User: Which surface of bacterial serine acetyltransferase does this antibody Fv cover?

Target: MNVYKWYKVSRVLYEWKIPFIPGFITYLIRFIFGCYIPFSARIGKRTTLGYGGLGIVIHRRAIIGDNCIINAGVTIGGTSKKNNVPKLGDKVYVGTGAKILGPVSIGNNVVIGANAVVLKDIPDNCMVVGIPAKIVKTDINIDNYL

Starting Fv: VH: QVQLQQSDAELVKPGASVKISCKASGYNFTSNIIHWAKQKPEQGLEWIGYIAVSDGEIKYNEKFKGKATLTADKSSSTAYMQLNSLTSEDSAVYFCKRSGKDHWGQGTTLTVSS VL: DIQMTQSPASLSVSVGETVTITCRASENIDKEIAWYQQKQGKSPQLLVYAASKLADGVPSRFSGSGSGTQYSLKINSLQSEDFGSYYCQHTGGTPHTFGGGTRLEIK

Modelled complex:
């Protein structure tokens, strides 16, 4: 059973302006899969929610591109008193337990290490690790990590 | 169209400092990393370091710590490299390059002469 | 720091020949290597990245190969426009060390 497909059904119904049902599906996702993947978040095509989405929390206004991998325990959230929320580009690998917090932009072709805490914008084509996340590689070939 | 336009050639005296510019256009300057390299004919290319424009994170080659200082100005889409305490060994062509794609500046020739 | 040992330092060859340039890393770099061509008075141009992938617009007579610490760039059926200097570069972790270069000259 694929949690992204459940999310996508909820998203399509939301785009059709069906009341109540998208929210109910988001509730069922939380109850059944143990994650918060709201219908209002924009999650691109072929993006994988790892381990059935277990422990993933995605902000209701987050934007996630195509061909990403979001592993278990990842938080993509906002910060207090800020309207802007995380935006991830395409081909982003987010390691288990990483936290992407606040009004940050993550570029394309990015690897975020397990348990990294991302508090600033991340450029294209790099790998970041640590708390707070720091660049450890540039000019990466993302296909080696996806 | 991506373009990295570097400042003009410089002729300077030993002991002086120089600041080489690299003006970017045609792409999202803030979301990218700018690398710098040095080239002497006999020694080939040497990597100097990079600056991540978004937050100013910098990494230097150990050979160039204290010699080179990298900065970037988001509002003008321009990266800078300052070279201090110039000697004849600093005479070279210096390049900037965008990370990820093959876009190089045209090079800036620095001549250090007494 | 990673060292990149490039050989040969120069080659004198004729049009139509096949050329191989090698680059040895001081430690495993996991195919995080690029190859550049530089014509006299010009900026370097990317030929190959990720050890074996051709950059856009690069003729198929160029190829890269290797793994671990040993890498090579091969030019089949060398053309007159292929003469110039060639460099390898470690591209993943820092430092992004260049090889010493290979000057390819017409015989």
């Amino acid at each position: 059973m694929n949690v992204y497909k459940w999310y996508k059904v909820s998203r399509v119904l939301y785009e059709w302006k069906i009341p109540f049902i998208p929210g109910f599906i988001t509730y069922l996702i939380r109850f059944i899969f143990g994650c918060y993947i709201p219908f209002s978040a924009r999650i691109g095509k072929r993006t994988t929610l790892g381990y059935g989405g277990l422990g993933i929390v995605i902000h209701r206004r987050a934007i996630i591109g195509d061909n990403c991998i979001i592993n278990a325990g990842v938080t993509i959230g906002g910060t207090s008193k800020k309207n802007n929320v995380p935006k991830l580009g395409d081909k982003v690998y987010v390691g288990t337990g990483a936290k992407i917090l606040g009004p940050v932009s993550i570029g394309n072709n990015v690897v975020i290490g397990a348990n990294a805490v991302v508090l600033k914008d991340i450029p294209d084509n790099c790998m970041v690790v640590g708390i707070p996340a720091k660049i450890v590689k540039t000019d990466i070939n993302i296909d080696n990590y996806l | 169209q991506v373009q990295l336009q570097q400042s003009d050639a410089e002729l300077v005296k030993p002991g002086a400092s120089v600041k080489i510019s690299c003006k970017a256009s045609g792409y999202n300057f803030t979301s990218n990393i700018i690398h710098w390299a040095k080239q002497k004919p006999e020694q080939g290319l040497e990597w100097i370091g990079y600056i991540a424009v978004s937050d100013g994170e910098i990494k230097y080659n150990e050979k160039f710590k204290g010699k080179a200082t990298l900065t970037a100005d988001k509002s003008s889409s321009t990266a800078y490299m300052q070279l201090n305490s110039l000697t004849s060994e600093d005479s070279a062509v210096y390049f900037c390059k965008r990370s990820g794609k093959d876009h190089w500046g045209q090079g800036t020739t620095l001549t250090v002469s007494s | 720091d990673i060292q990149m040992t490039q050989s040969p330092a120069s080659l004198s060859v004729s049009v139509g020949e096949t050329v191989t340039i090698t680059c040895r890393a001081s430690e495993n770099i996991d195919k995080e290597i690029a190859w550049y061509q530089q014509k006299q008075g010009k900026s370097p141009q990317l030929l190959v990245y990720a050890a074996s992938k051709l950059a856009d617009g690069v003729p198929s007579r160029f190829s890269g190969s290797g793994s671990g610490t040993q890498y090579s760039l091969k030019i089949n059926s060398l053309q007159s426009e292929d003469f110039g200097s060639y460099y390898c570069q470690h591209t993943g972790g820092t430092p992004h060390t260049f090889g010493g270069g290979t000057r390819l000259e017409i015989k």

Model: It covers strands and loops near the target's C-terminus, roughly K120 to D143. Binder residues carry H: or L: for heavy or light chain, target residues have no prefix, and numbering is sequential along each chain. All structures and outcomes here are predicted, not measured.

User: What does S to G at position H:31 do?

Model: The serine's backbone hydrogen-bonds to that of D124. The candidate scores above the start and becomes the baseline. Glycine keeps that bond, so contacts don't explain the gain.

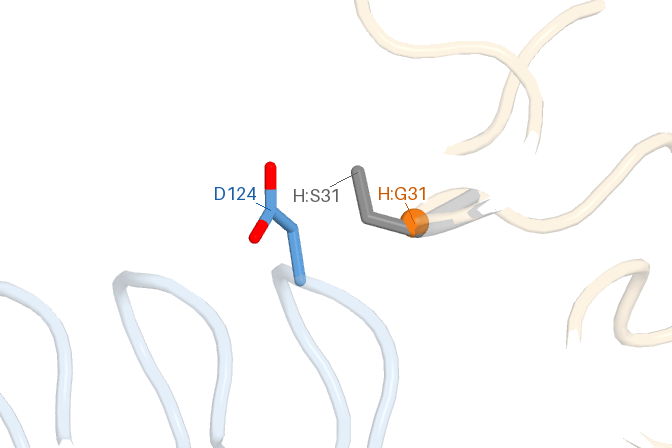
S to G at H:31 beside D124, with old side chains gray, new ones orange and target residues blue. These views use one predicted model apiece and draw its polar contacts as dashes; the text goes by what most predictions agree on, which may be fewer bonds.

User: And S to P at H:54?

Model: H:S54 grazes D121 and P123. Computed binding goes down, so serine stays. Proline sits more closely against both, but its rigidity may carry a cost.

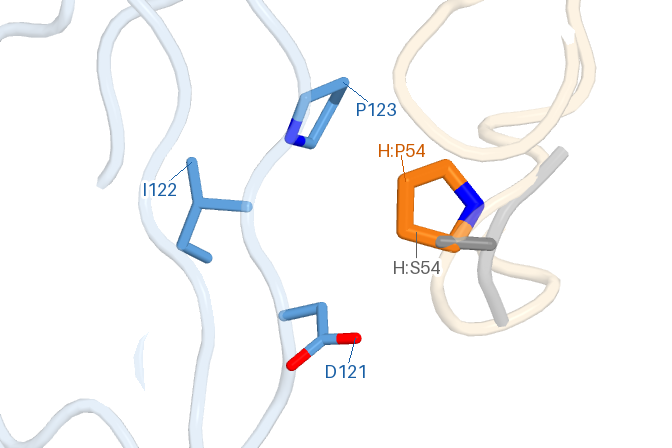
S to P at H:54, near D121 and P123.

User: D to Y at H:55?

Model: The aspartate forms a salt bridge with K120. This candidate is inferior by the score. Tyrosine lies against K120, I122 and I135 and bonds to the A133 backbone, but the bridge disappears, as does one between H:K97 and D139. Those losses probably outweigh the added contact.

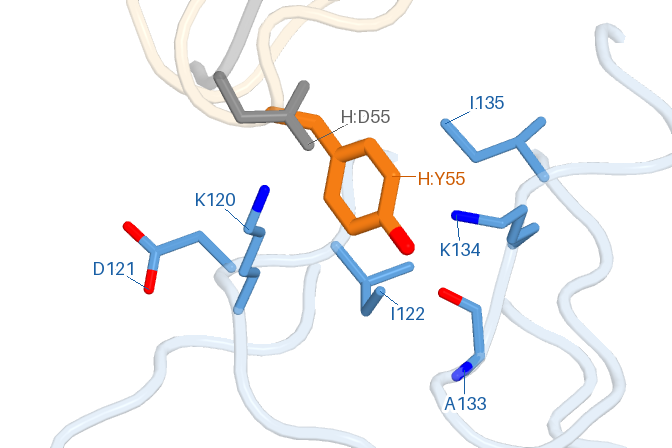
D to Y at H:55, near K120, I122 and I135.

User: What about T to R at L:91 with T to F at L:94?

Model: Neither threonine touches the target steadily. The candidate is expected to be a stronger binder, and both substitutions carry forward. L:R91 meets D139, while L:F94 covers V136, K137 and T138. H:H35 and H:Y50 gain packing, though L:G92 loses its backbone bond to T138. Burying the strand under a ring may help, as may positive charge near D139.

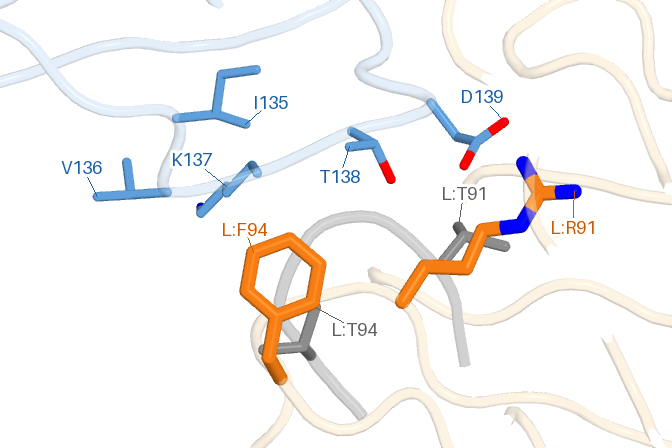
T to R at L:91 and T to F at L:94, along I135 to D139.

User: A to Y at H:52 with Y to I at L:49?

Model: H:A52 brushes P123 and I135, and framework residue L:Y49 brushes N141. The result is about level, so the baseline stands. H:Y52 presses against D121, P123 and I135 and bonds to the D121 backbone, while L:I49 has no lasting contact. Lost bonds to the D124 and D139 backbones may cancel any benefit.

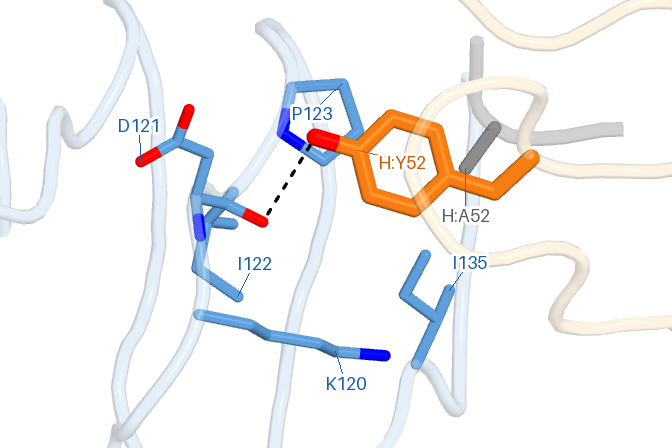
A to Y at H:52, near D121, P123 and I135.

User: S to N at H:99 with D to A at H:102?

Model: H:S99 hydrogen-bonds to D139's backbone and side chain, and H:D102 puts a like charge nearby. Computed binding hardly moves. Asparagine bonds to the backbones of D124, N125 and D139, and alanine removes the repulsion, but H:I33 leaves T138, perhaps offsetting this.

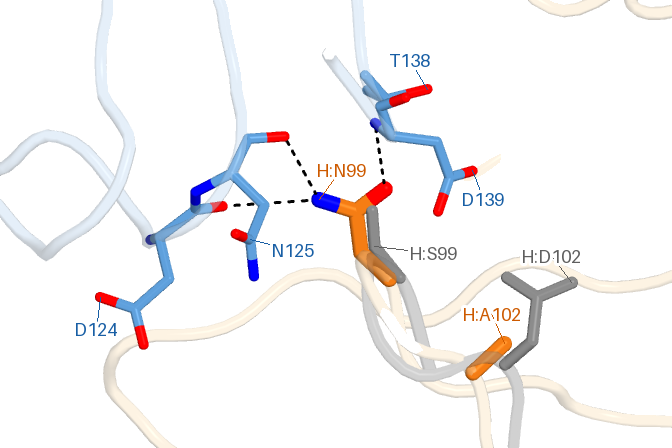
S to N at H:99 and D to A at H:102, with D124, N125 and D139.

User: S to G at H:54 with S to A at H:99?

Model: The first serine skims D121, and the second bonds to D139. The candidate roughly ties the baseline. Glycine loses contact and alanine gives up the bonds, while H:N32 settles against D124, possibly compensating.

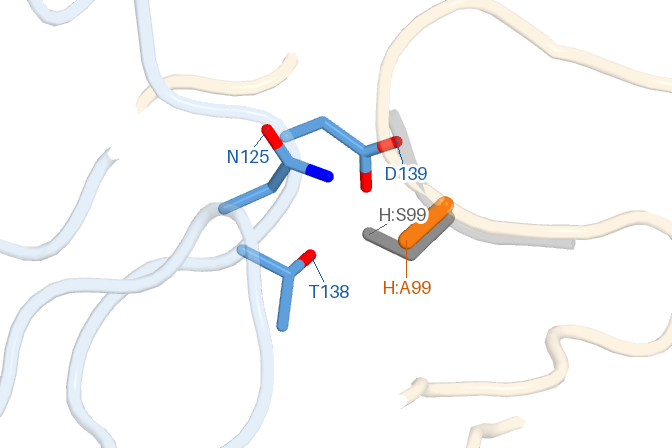
S to A at H:99, near N125 and D139.

User: How does S to P at H:54 fare on the present baseline?

Model: Here serine only grazes D121. Predicted binding is essentially unchanged, and serine remains. Proline again rests on D121 and P123, which is apparently not enough alone.

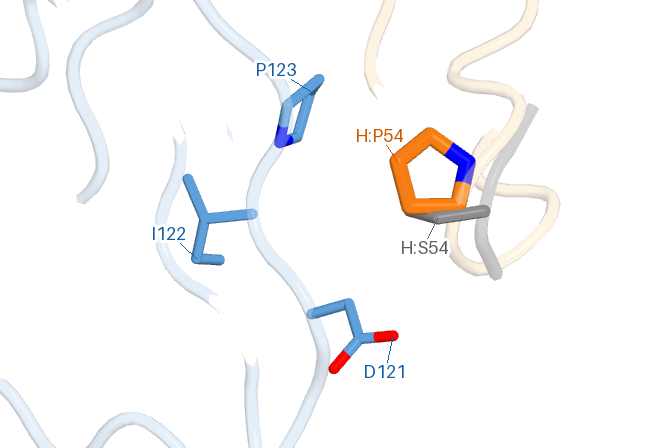
S to P at H:54, beside D121, I122 and P123.

User: A to T at L:50?

Model: Alanine sits against N141. The score is much the same. Threonine only brushes N141 and N144, suggesting this edge contributes little.

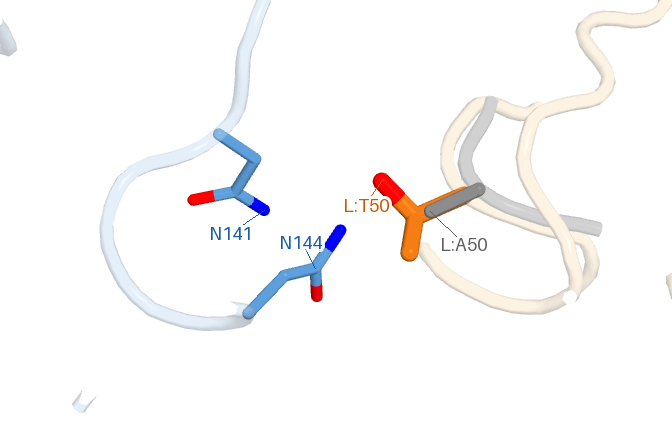
A to T at L:50, near N141 and N144.

User: Y to F at L:49 with G to F at L:92?

Model: The originals lightly touch N141 and K137, respectively. The candidate scores alongside the baseline. Both contacts stay faint, so the rings probably bury little, and H:H35 shifts its packing from T138 to D139.

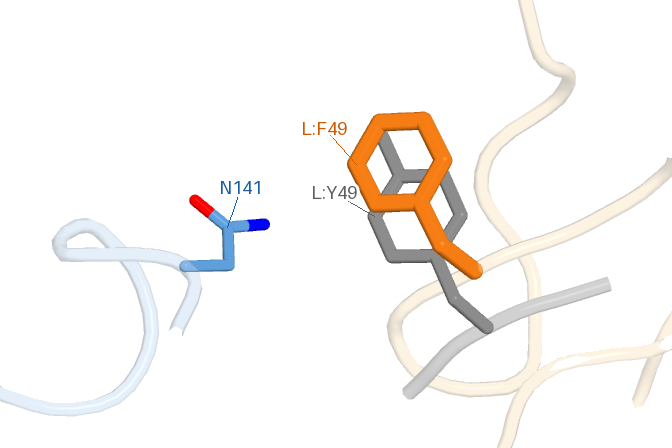
Y to F at L:49, beside N141.

User: S to G at H:99 with R to P at L:91?

Model: Both engage D139, serine through hydrogen bonds and arginine through packing. Computed binding holds steady. The replacements make only glancing contacts, and H:H35 loses its T138 bond. New packing by H:N32 on D124 and H:H35 on D139 may make up the difference.

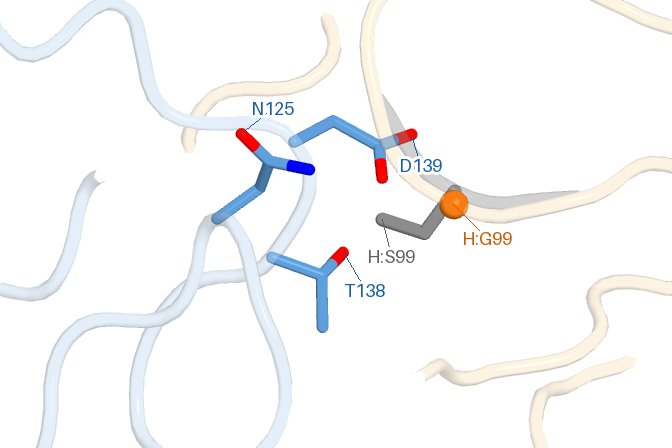
S to G at H:99, near N125 and D139.

User: S to N at H:99 with G to I at L:92?

Model: Serine bonds to D139, and glycine skims K137. No clear difference emerges, leaving the baseline in place. Asparagine again reaches the D124, N125 and D139 backbones, while isoleucine still only skims K137. Losing H:I33's contact with T138 and L:K53's salt bridge to D143 may balance the new bonds.

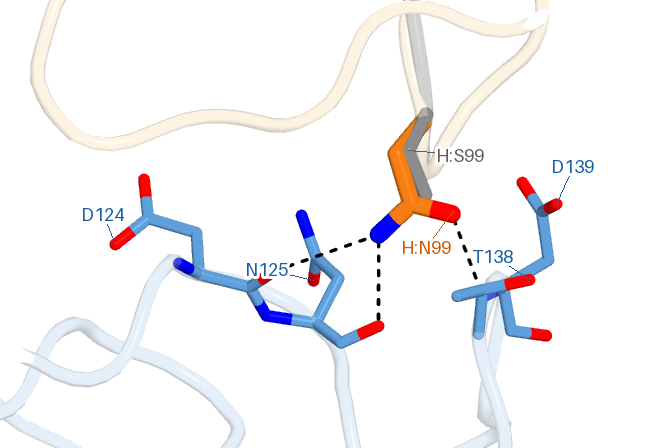
S to N at H:99, among D124, N125 and D139.

User: S to P at H:54 with D to N at H:55?

Model: H:S54 grazes D121, and H:D55 pairs with K120. This candidate is superior by the score and becomes the baseline. Proline rests on D121 and P123, while asparagine stays against K120 and trades the salt bridge for a bond to the D121 backbone. Since proline alone brings no gain, asparagine or the pairing is likely responsible. A neutral amide may sit more comfortably beside acidic D121.

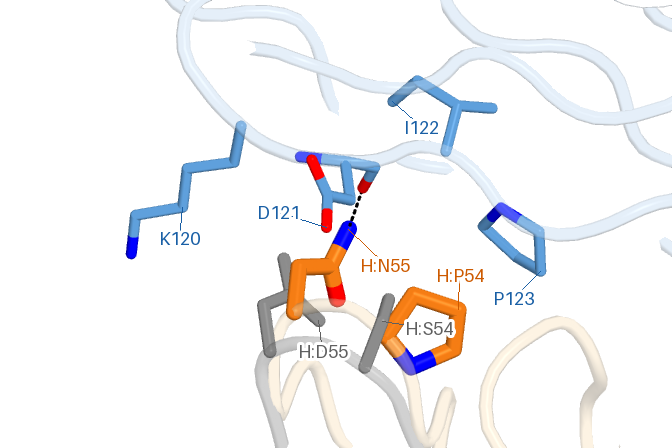
S to P at H:54 and D to N at H:55, with K120, D121 and P123.

User: G to K at H:31 with I to V at H:33?

Model: H:G31 bonds to the D124 backbone, and H:I33 contacts P123 and T138. Expected binding is similar, so neither substitution is kept. All those contacts survive, which probably explains the tie.

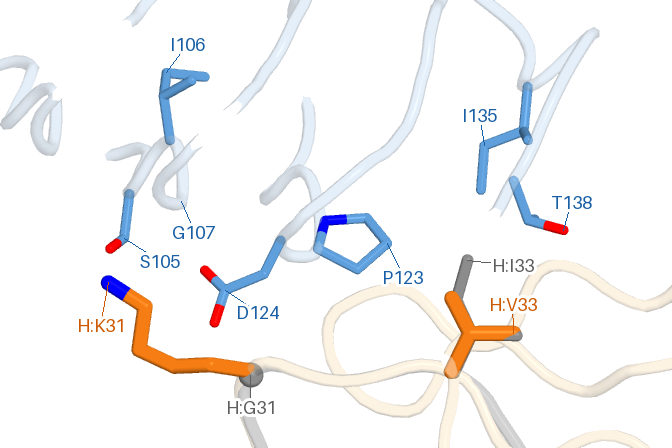
G to K at H:31 and I to V at H:33, with P123, D124 and T138.

User: E to P at H:57 with G to Q at L:93?

Model: H:E57 lies along K134 and I135 and bonds to the I135 backbone, while L:G93 brushes V136. The candidate scores below the baseline. Proline touches I135 without that bond, glutamine finds no steady partner, and H:P54 and H:H35 lose packing. Proline may distort its loop, though glutamine could share the blame.

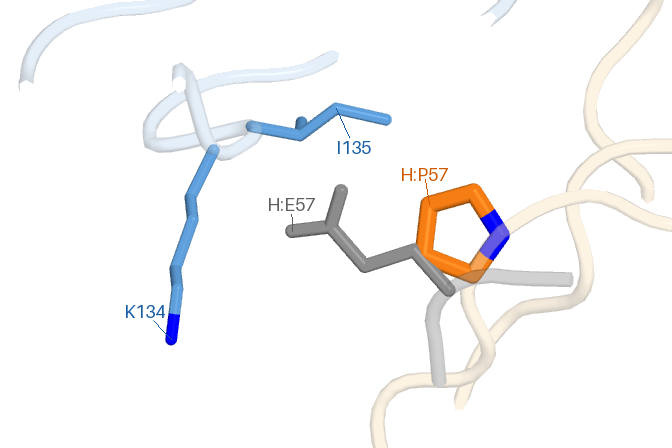
E to P at H:57, beside K134 and I135.

User: Which design comes out best?

Model: The one combining H:G31, H:P54, H:N55, L:R91 and L:F94. It scores far above the start, with a confidently predicted interface.

Its sequence: VH: QVQLQQSDAELVKPGASVKISCKASGYNFTGNIIHWAKQKPEQGLEWIGYIAVPNGEIKYNEKFKGKATLTADKSSSTAYMQLNSLTSEDSAVYFCKRSGKDHWGQGTTLTVSS VL: DIQMTQSPASLSVSVGETVTITCRASENIDKEIAWYQQKQGKSPQLLVYAASKLADGVPSRFSGSGSGTQYSLKINSLQSEDFGSYYCQHRGGFPHTFGGGTRLEIK

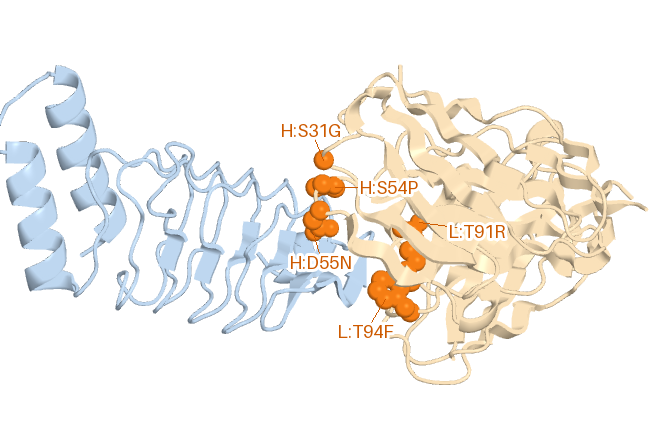
The final complex, with the target pale blue, the binder pale orange and substituted side chains as orange spheres.

User: So what does this target want from a binder?

Model: The predictions favor covering I135 to T138 with aromatic rings at L:94 and H:50, plus a branched aliphatic residue at H:33 spanning P123 and T138. Around D139 they place hydrogen-bonding and basic partners, H:H35, H:K97 and L:R91, although the arginine's own contribution is uncertain. L:E32 complements K137. At the K120 to D124 loop, they prefer proline at H:54 together with asparagine at H:55, and glycine over serine at H:31, where the backbone makes the bond.

They argue against tyrosine at H:55, proline at H:54 alone, and replacing H:E57 and L:G93 with proline and glutamine. Candidates with extra bulk at H:52, L:50 or L:92 bring no predicted gain, and new contacts often come at the expense of existing ones.